Student: The target is dihydrofolate reductase from an uncultured bacterium: MTMISLVAALSANRVIGKDNAMPWHIPEELQLFKSITMGKPIIMGRKTFDAIGRRLLPGRSTIVLTQDQNLHGAGFEIAHSVEEALRLAGDVPEVMVVGGAGIYAQFLPLAHRMYLSFIPQQYDGDAFFPEFAAEEWRKVSEQEHGKFTAVVLEHIQ

The starting binder is: NFENEKRLEKYRKMMKRLMKKMFKEFGEELSEEELEELSKKRFEKHKKSFGKIKNPEVAKEYIKRVLDFLLL

Computed backbone of the complex, before any changes:
Amino acid sequence: MTMISLVAALSANRVIGKDNAMPWHIPEELQLFKSITMGKPIIMGRKTFDAIGRRLLPGRSTIVLTQDQNLHGAGFEIAHSVEEALRLAGDVPEVMVVGGAGIYAQFLPLAHRMYLSFIPQQYDGDAFFPEFAAEEWRKVSEQEHGKFTAVVLEHIQ
Amino acid sequence: NFENEKRLEKYRKMMKRLMKKMFKEFGEELSEEELEELSKKRFEKHKKSFGKIKNPEVAKEYIKRVLDFLLL
């Protein structure tokens, strides 16, 4: 059974982006994201895929979840539903959902694990991580990094 | 106007230089063609915001945040 994991960095007010830029610049968090996701399939929305310049991330296969029927290209997979995205990810130990806001919201009800980097400041933003019921999640790891706290949450069955 | 376009050209060149540096530090070296294409496309997407920034140090910090999305 494939583990469905969300990976996100969010501010105290749950901001994950503004104007296709991060509100912060924290290189250590980018390195953590890379280490968490390396070697695993990634699911992202069309807006996020465009925001990263349609770059194919090294060592990580890409599945773009979108309603856009005209998207095409080489080196990535296209899904038009959550079910199709999971089918395209295949029989793998873990699939990584990396945003944006709408994609997190679609996968949150199905997610088994969340890798969340909590940035303690508030920021203006136009994209937000969805609210979730904290009592449904068990903290299995917490690591302080100075500018952020890296937390791993697992869903309580 | 001309002064705005001169300032924007300075920021575009700064973005290209910073992109090359940041990707290399992140362990990913871009070909010259990739660097030119990505920096140009990324700059155009944020050109309106760059037009509002007159301080080069503020522009430099803004560029870093803009480029962080490319470093996933």
């Amino acid at each position: 059974m494939t583990m469905i994991s969300l990976v996100a960095a969010l501010s105290a007010n749950r901001v994950i982006g503004k104007d296709n830029a991060m509100p912060w610049h924290i290189p250590e968090e980018l390195q953590l994201f890379k280490s968490i996701t390396m070697g695993k399939p990634i699911i992202m929305g069309r807006k996020t895929f465009d925001a990263i310049g349609r770059r194919l991330l090294p060592g990580r296969s890409t599945i773009v979840l979108t309603q856009d029927q005209n998207l095409h290209g080489a080196g990535f997979e296209i899904a038009h539903s959550v079910e199709e995205a999971l089918r395209l990810a295949g029989d793998v130990p873990e699939v990584m959902v990396v945003g944006g806001a709408g994609i997190y919201a679609q996968f949150l009800p199905l997610a088994h694990r969340m890798y969340l980097s909590f940035i303690p400041q508030q920021y203006d933003g136009d994209a937000f991580f969805p609210e979730f019921a904290a009592e449904e999640w068990r903290k299995v790891s917490e690591q302080e990094h100075g500018k952020f706290t890296a937390v791993v949450l697992e869903h309580i069955q | 106007n001309f002064e705005n376009e001169k300032r924007l050209e300075k920021y575009r060149k700064m973005m290209k230089r910073l992109m090359k540096k940041m990707f290399k530090e992140f362990g990913e070296e871009l070909s010259e063609e990739e660097l030119e294409e990505l920096s140009k496309k990324r700059f155009e997407k944020h050109k309106k915001s760059f037009g509002k920034i007159k301080n080069p140090e503020v522009a430099k910090e803004y560029i870093k945040r803009v480029l962080d999305f490319l470093l996933l």

All structures and binding effects here are computed predictions, not measurements.

The first candidate is K41Y/R65A. Binder K41 grazes target G53, while R65 hydrogen-bonds to the backbone of target M22 and lies against M22, P23 and W24. Would it outcompete the starting design?

Tutor: No, it is predicted to lose by far. Y41 rests on target G53, but A65 keeps only the backbone-to-backbone bond with target M22. Losing arginine's reach along that loop may be the cost, though the swaps aren't tested separately.

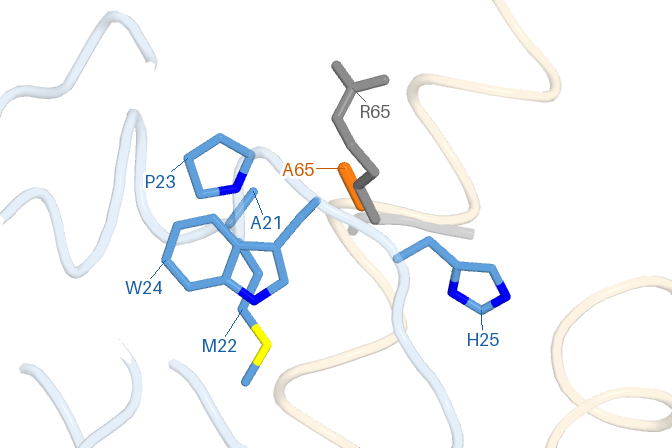
R65A beside target M22, P23 and W24, with the old side chain gray, the new one orange and target residues blue. In every panel, a dashed line is a polar contact in that particular model; only those that persist from model to model count as bonds in the text.

Student: Binder M22, in helix 1, only brushes target H25. Does M22V compromise binding?

Tutor: Yes, severely, in the prediction. No reliable bound arrangement emerges, which so small a contact doesn't explain.

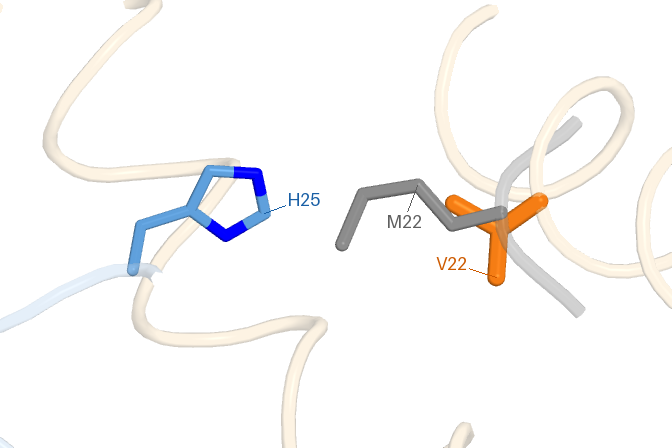
M22V near target H25.

Student: Next is E9K/M15F/K64M/F69G. Binder E9 and M15 make no steady contact, K64 leans on target H25, and F69 covers target N20, A21 and M22. Does this outperform the running best?

Tutor: It is predicted to underperform badly, with no dependable placement. Glycine removes an aromatic contact and tends to loosen helices, so it is one suspect among the four.

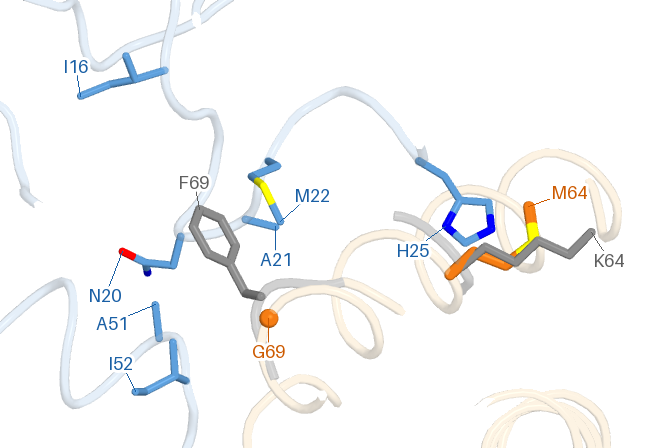
F69G and K64M with target N20, A21, M22 and H25.

Student: Would F69L/L72I make the binder better? Binder F69 covers that same target loop, and the terminal L72 touches target F33, I52 and L57, its backbone bonding to R60.

Tutor: Probably not; it looks worse. The binder shifts, and L69 leaves the loop for target I52 and R55. I72 adds target L30, but binder F23 and F26 lose some contacts. Keeping side chains hydrophobic apparently isn't enough to preserve the fit.

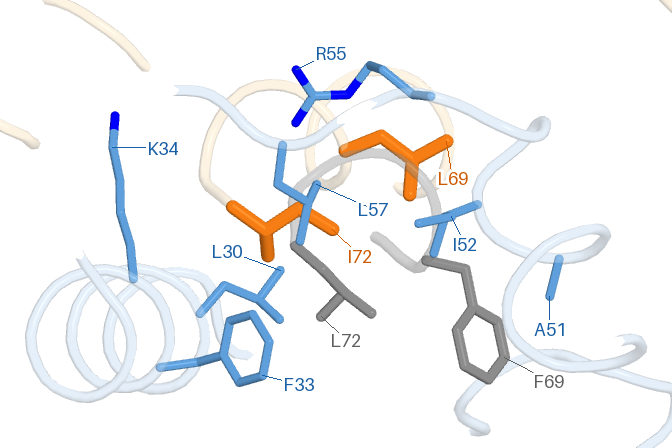
L72I and F69L among target L30, F33, I52, R55 and L57.

Student: M22L/F69D changes the binder methionine beside target H25 and the ring over target N20 to M22. Would it outcompete the running best?

Tutor: No, it would plausibly lose heavily, and the model can't place it with confidence. Aspartate may suit the ring's largely nonpolar seat poorly, though L22 could contribute.

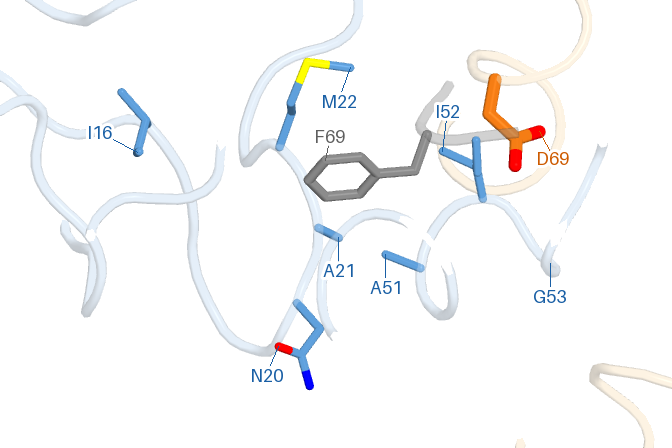
F69D with target N20, A21, M22 and I52.

Student: In the binder, E25 and V66 skim target Q31 and A21, respectively. F26 sits on target L30, Q31 and K34, and D68 touches target M22 and L30 while hydrogen-bonding to H25. Does E25Y/F26L/V66N/D68L compromise binding?

Tutor: Yes, the predicted loss is large, with no clear docking position. L68 has no side-chain hydrogen bond to offer and L26 has no ring, but the blame can't be assigned.

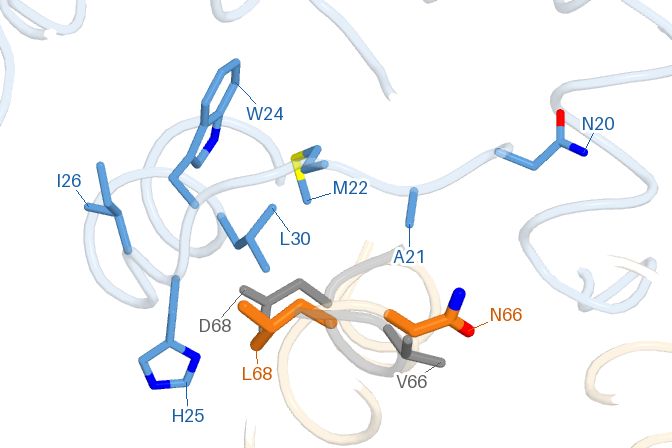
D68L and V66N near target A21, M22, H25 and L30.

Student: L72R replaces the binder leucine against target F33, I52 and L57. Does it outperform the running best?

Tutor: It is predicted to, and becomes the running best. R72 gives up target I52 but keeps F33, L57 and the backbone bond to R60. Binder E28 also gains a salt bridge to target R60. Arginine's long hydrocarbon stem can stand in for leucine, and the added bridge may explain the gain.

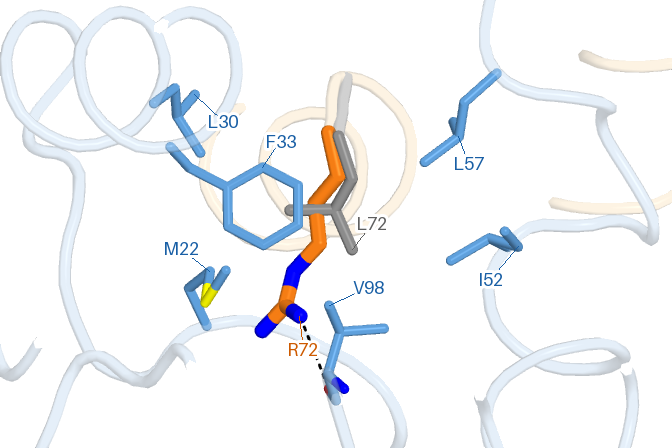
L72R among target L30, F33, I52 and L57.

Student: With R72 in place, would D68T make the binder better? Binder D68 contacts target M22, H25 and L30.

Tutor: Probably not; it looks far worse. T68 still hydrogen-bonds to target H25 but packs less against it. Binder E28 loses its bridge to target R60, and binder R65 loses a bond to target M22. Threonine's branching near the backbone may sit awkwardly in helix 3.

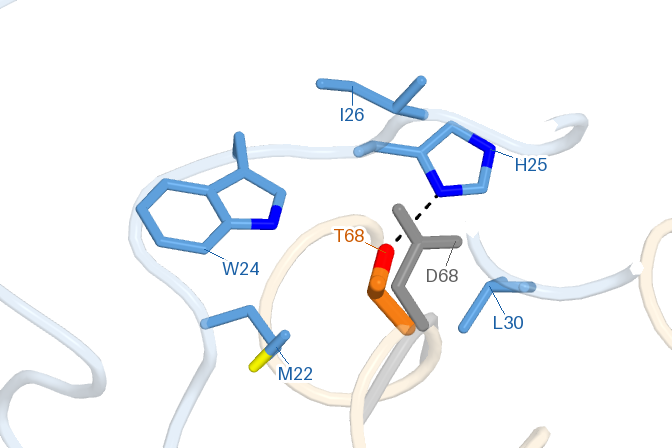
D68T beside target M22, H25 and L30.

Student: Binder E28, in a loop, forms salt bridges with target K34, R55 and R60. Binder R42 bonds to the backbone of target D50 and A51. Would E28R/R42K outcompete the running best?

Tutor: No, a heavy loss is expected. R28 forfeits the bridges and puts positive charge near target R60, while K42 keeps only the bond to A51. Repulsion from this basic patch is a likely contributor.

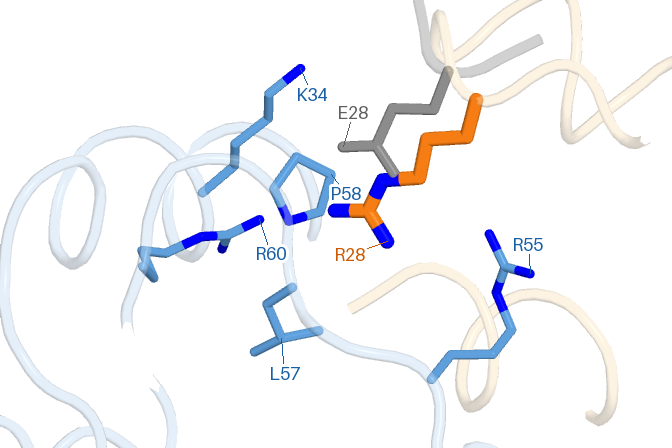
E28R facing target K34, R55, P58 and R60.

Student: Does E25L/R42K/Y62K/R65E compromise binding? Binder E25 grazes target Q31, R42 bonds to target D50 and A51, Y62 bonds to target D19, and R65 holds target M22 to W24.

Tutor: Yes, greatly, by the prediction, which finds no convincing complex. Glutamate can't donate arginine's hydrogen bonds to backbone oxygens, though any of these swaps could matter.

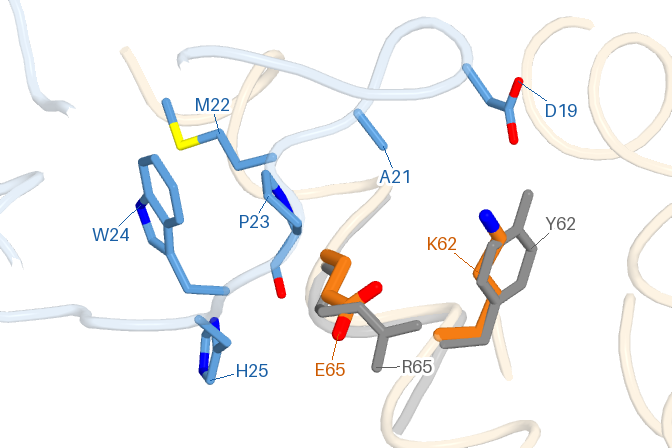
R65E and Y62K along target D19, M22, P23 and W24.

Student: Binder K41 has no steady contact in the running best. Does K41R outperform it?

Tutor: Predicted performance is on par, so K41 stays. R41 reaches the backbone of target G53, but a hydrogen bond at the edge may gain little over bonding to water.

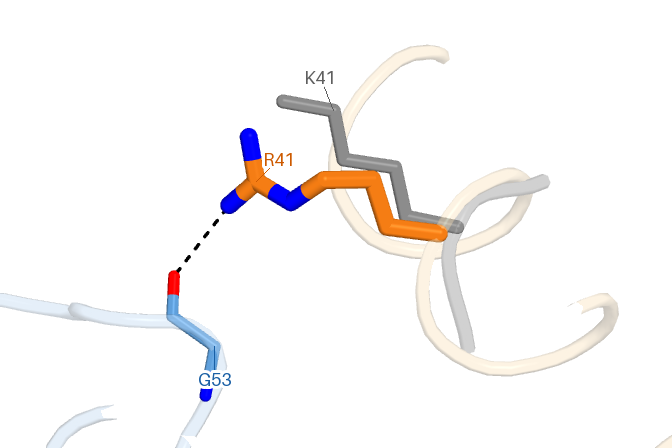
K41R near target G53.

Student: Consider M22E/E28Y/K45F/D68S. Binder M22 brushes target H25, E28 bridges the basic patch, K45 now lacks a steady partner, and D68 meets target M22, H25 and L30. Would it make the binder better?

Tutor: Probably, yes, and all four swaps carry forward. E22 hydrogen-bonds to target H25. Y28 lies against target K34, R55 and P58 and bonds to R60, while F45 covers target N20 and A51. S68 keeps the H25 bond and adds one to target W24's backbone. Broader packing and new hydrogen bonds seem to outweigh the lost salt bridges, but no single swap can take the credit.

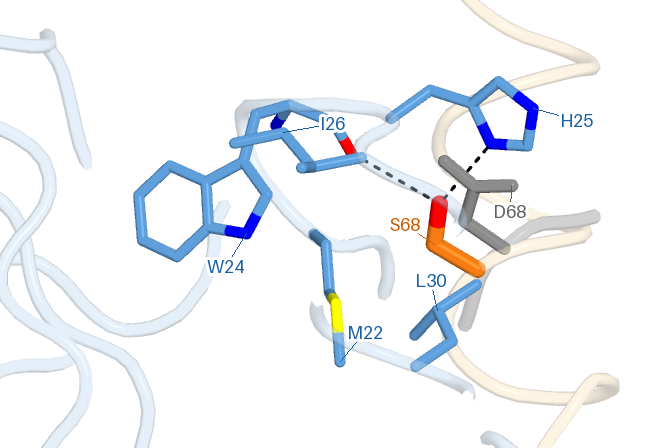
D68S with target M22, W24, H25 and L30.

Student: Binder R72 rests on target F33 and L57, with its backbone bonded to R60. Would R72P outcompete the new running best?

Tutor: No, it would plausibly lose by a wide margin, with no trustworthy pose. Proline is short and constrains the backbone, which may keep the tail from making those contacts.

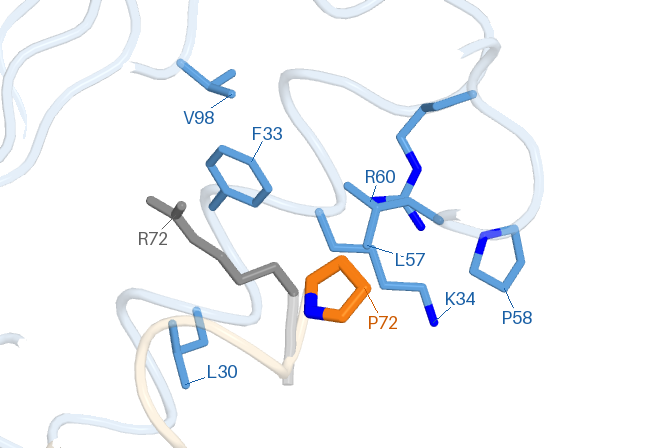
R72P near target F33, L57 and R60.

Student: Binder Y28 packs into the basic patch and bonds to target R60, and L71 touches target L30. Does Y28F/L71W compromise binding?

Tutor: Yes, sharply, in the model; its placement becomes uncertain. F28 lacks the hydroxyl for that bond and W71 may be too bulky, so either could be responsible.

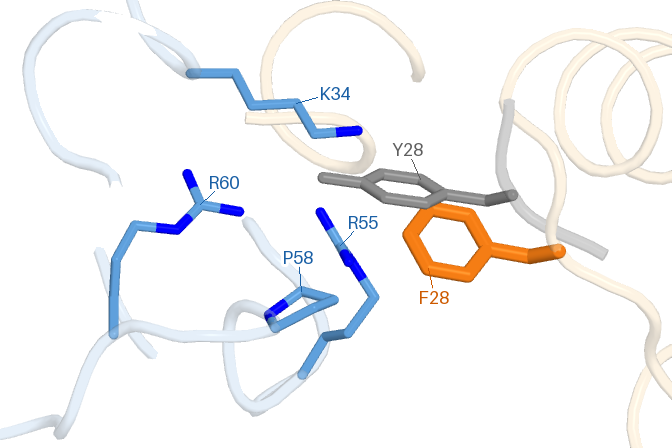
Y28F beside target K34, R55, P58 and R60.

Student: In binder helix 2, R42 now bonds to target D50's backbone and touches G53, while S49 barely reaches target D19. Does R42V/S49Q outperform the running best?

Tutor: It is predicted to, so both swaps are kept. V42 nestles against target I52, and Q49 against target D19. Binder L38 and K41 now meet target G53, although binder R72 loses target L57. A smaller side chain at 42 may let the helix settle closer, but glutamine's share is unknown.

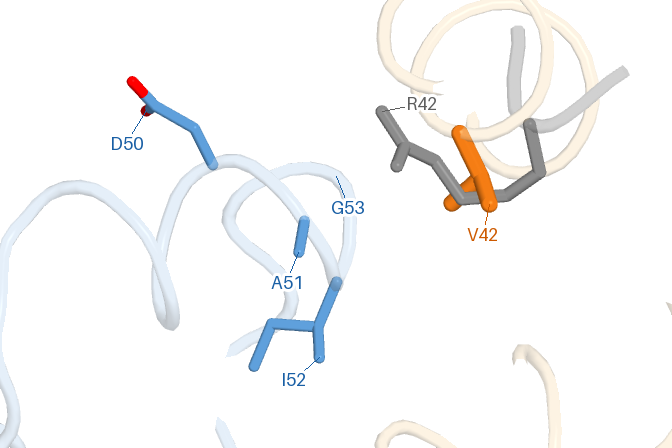
R42V by target D50, A51, I52 and G53.

Student: Would R65I/S68R/L70F/R72Q make the binder better? Binder R65 bonds to the backbone of target K18 and M22, and S68 to target W24 and H25. L70 touches target I52, and R72 lies on target M22, L30 and F33.

Tutor: Probably not; it looks far worse, with no well-defined binding mode. Isoleucine can't make R65's side-chain bonds, and arginine may crowd serine's spot, but four interface positions change together.

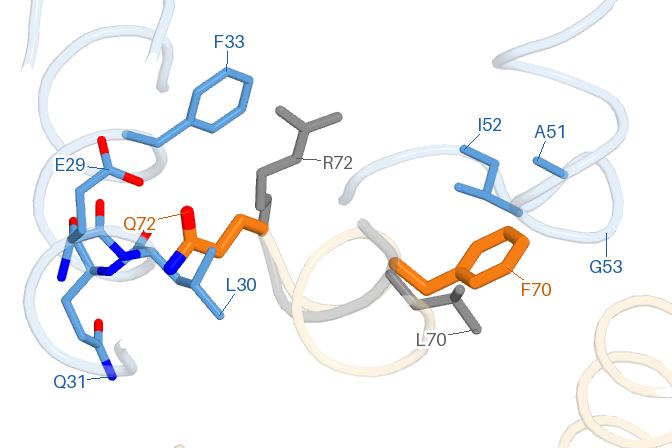
R72Q and L70F, overlaid on the earlier design's pose, near target L30, F33 and I52.

Student: Which design is best overall?

Tutor: The one carrying M22E/E28Y/R42V/K45F/S49Q/D68S/L72R, which is predicted to bind far better than the start: NFENEKRLEKYRKMMKRLMKKEFKEFGYELSEEELEELSKKVFEFHKKQFGKIKNPEVAKEYIKRVLSFLLR

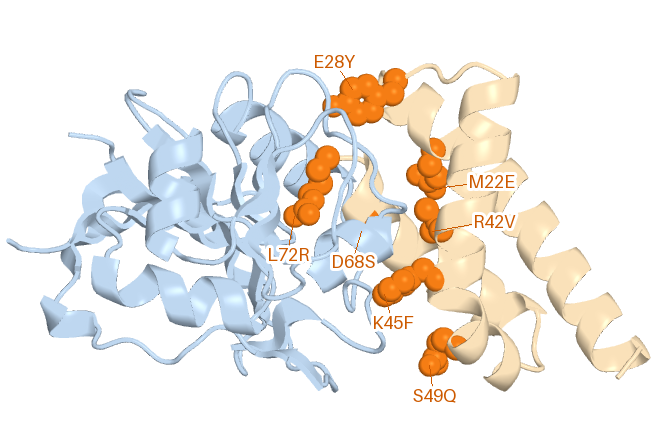
The final complex, with the target pale blue, the binder pale orange and side chains that differ from the start as orange spheres.

Student: So what does this target want from a binder?

Tutor: The predictions favor a binder whose helix 3 and tail carry much of the interface. That means arginine at 65 to bond with the target's K18 to M22 backbone, a small, unbranched polar residue at 68 by target W24 and H25, and phenylalanine at 69 over target N20 to M22. Leucines at 70 and 71 meet target I52 and L30, and arginine at 72 stretches toward target F33.

Around that core, they favor binder F26 on target L30 to K34, a hydrogen-bond partner at 22 for target H25, and tyrosine at 28 against the basic patch. Helix 2 does well with a compact hydrophobic residue at 42 and an aromatic one at 45. Many of these preferences rest on grouped swaps and remain tentative.

The clearest things to avoid are valine at 22, threonine at 68 and proline at 72, each predicted to be very costly alone. Positive charge at 28, and losing the arginine at 65 or the ring at 69, also look unfavorable.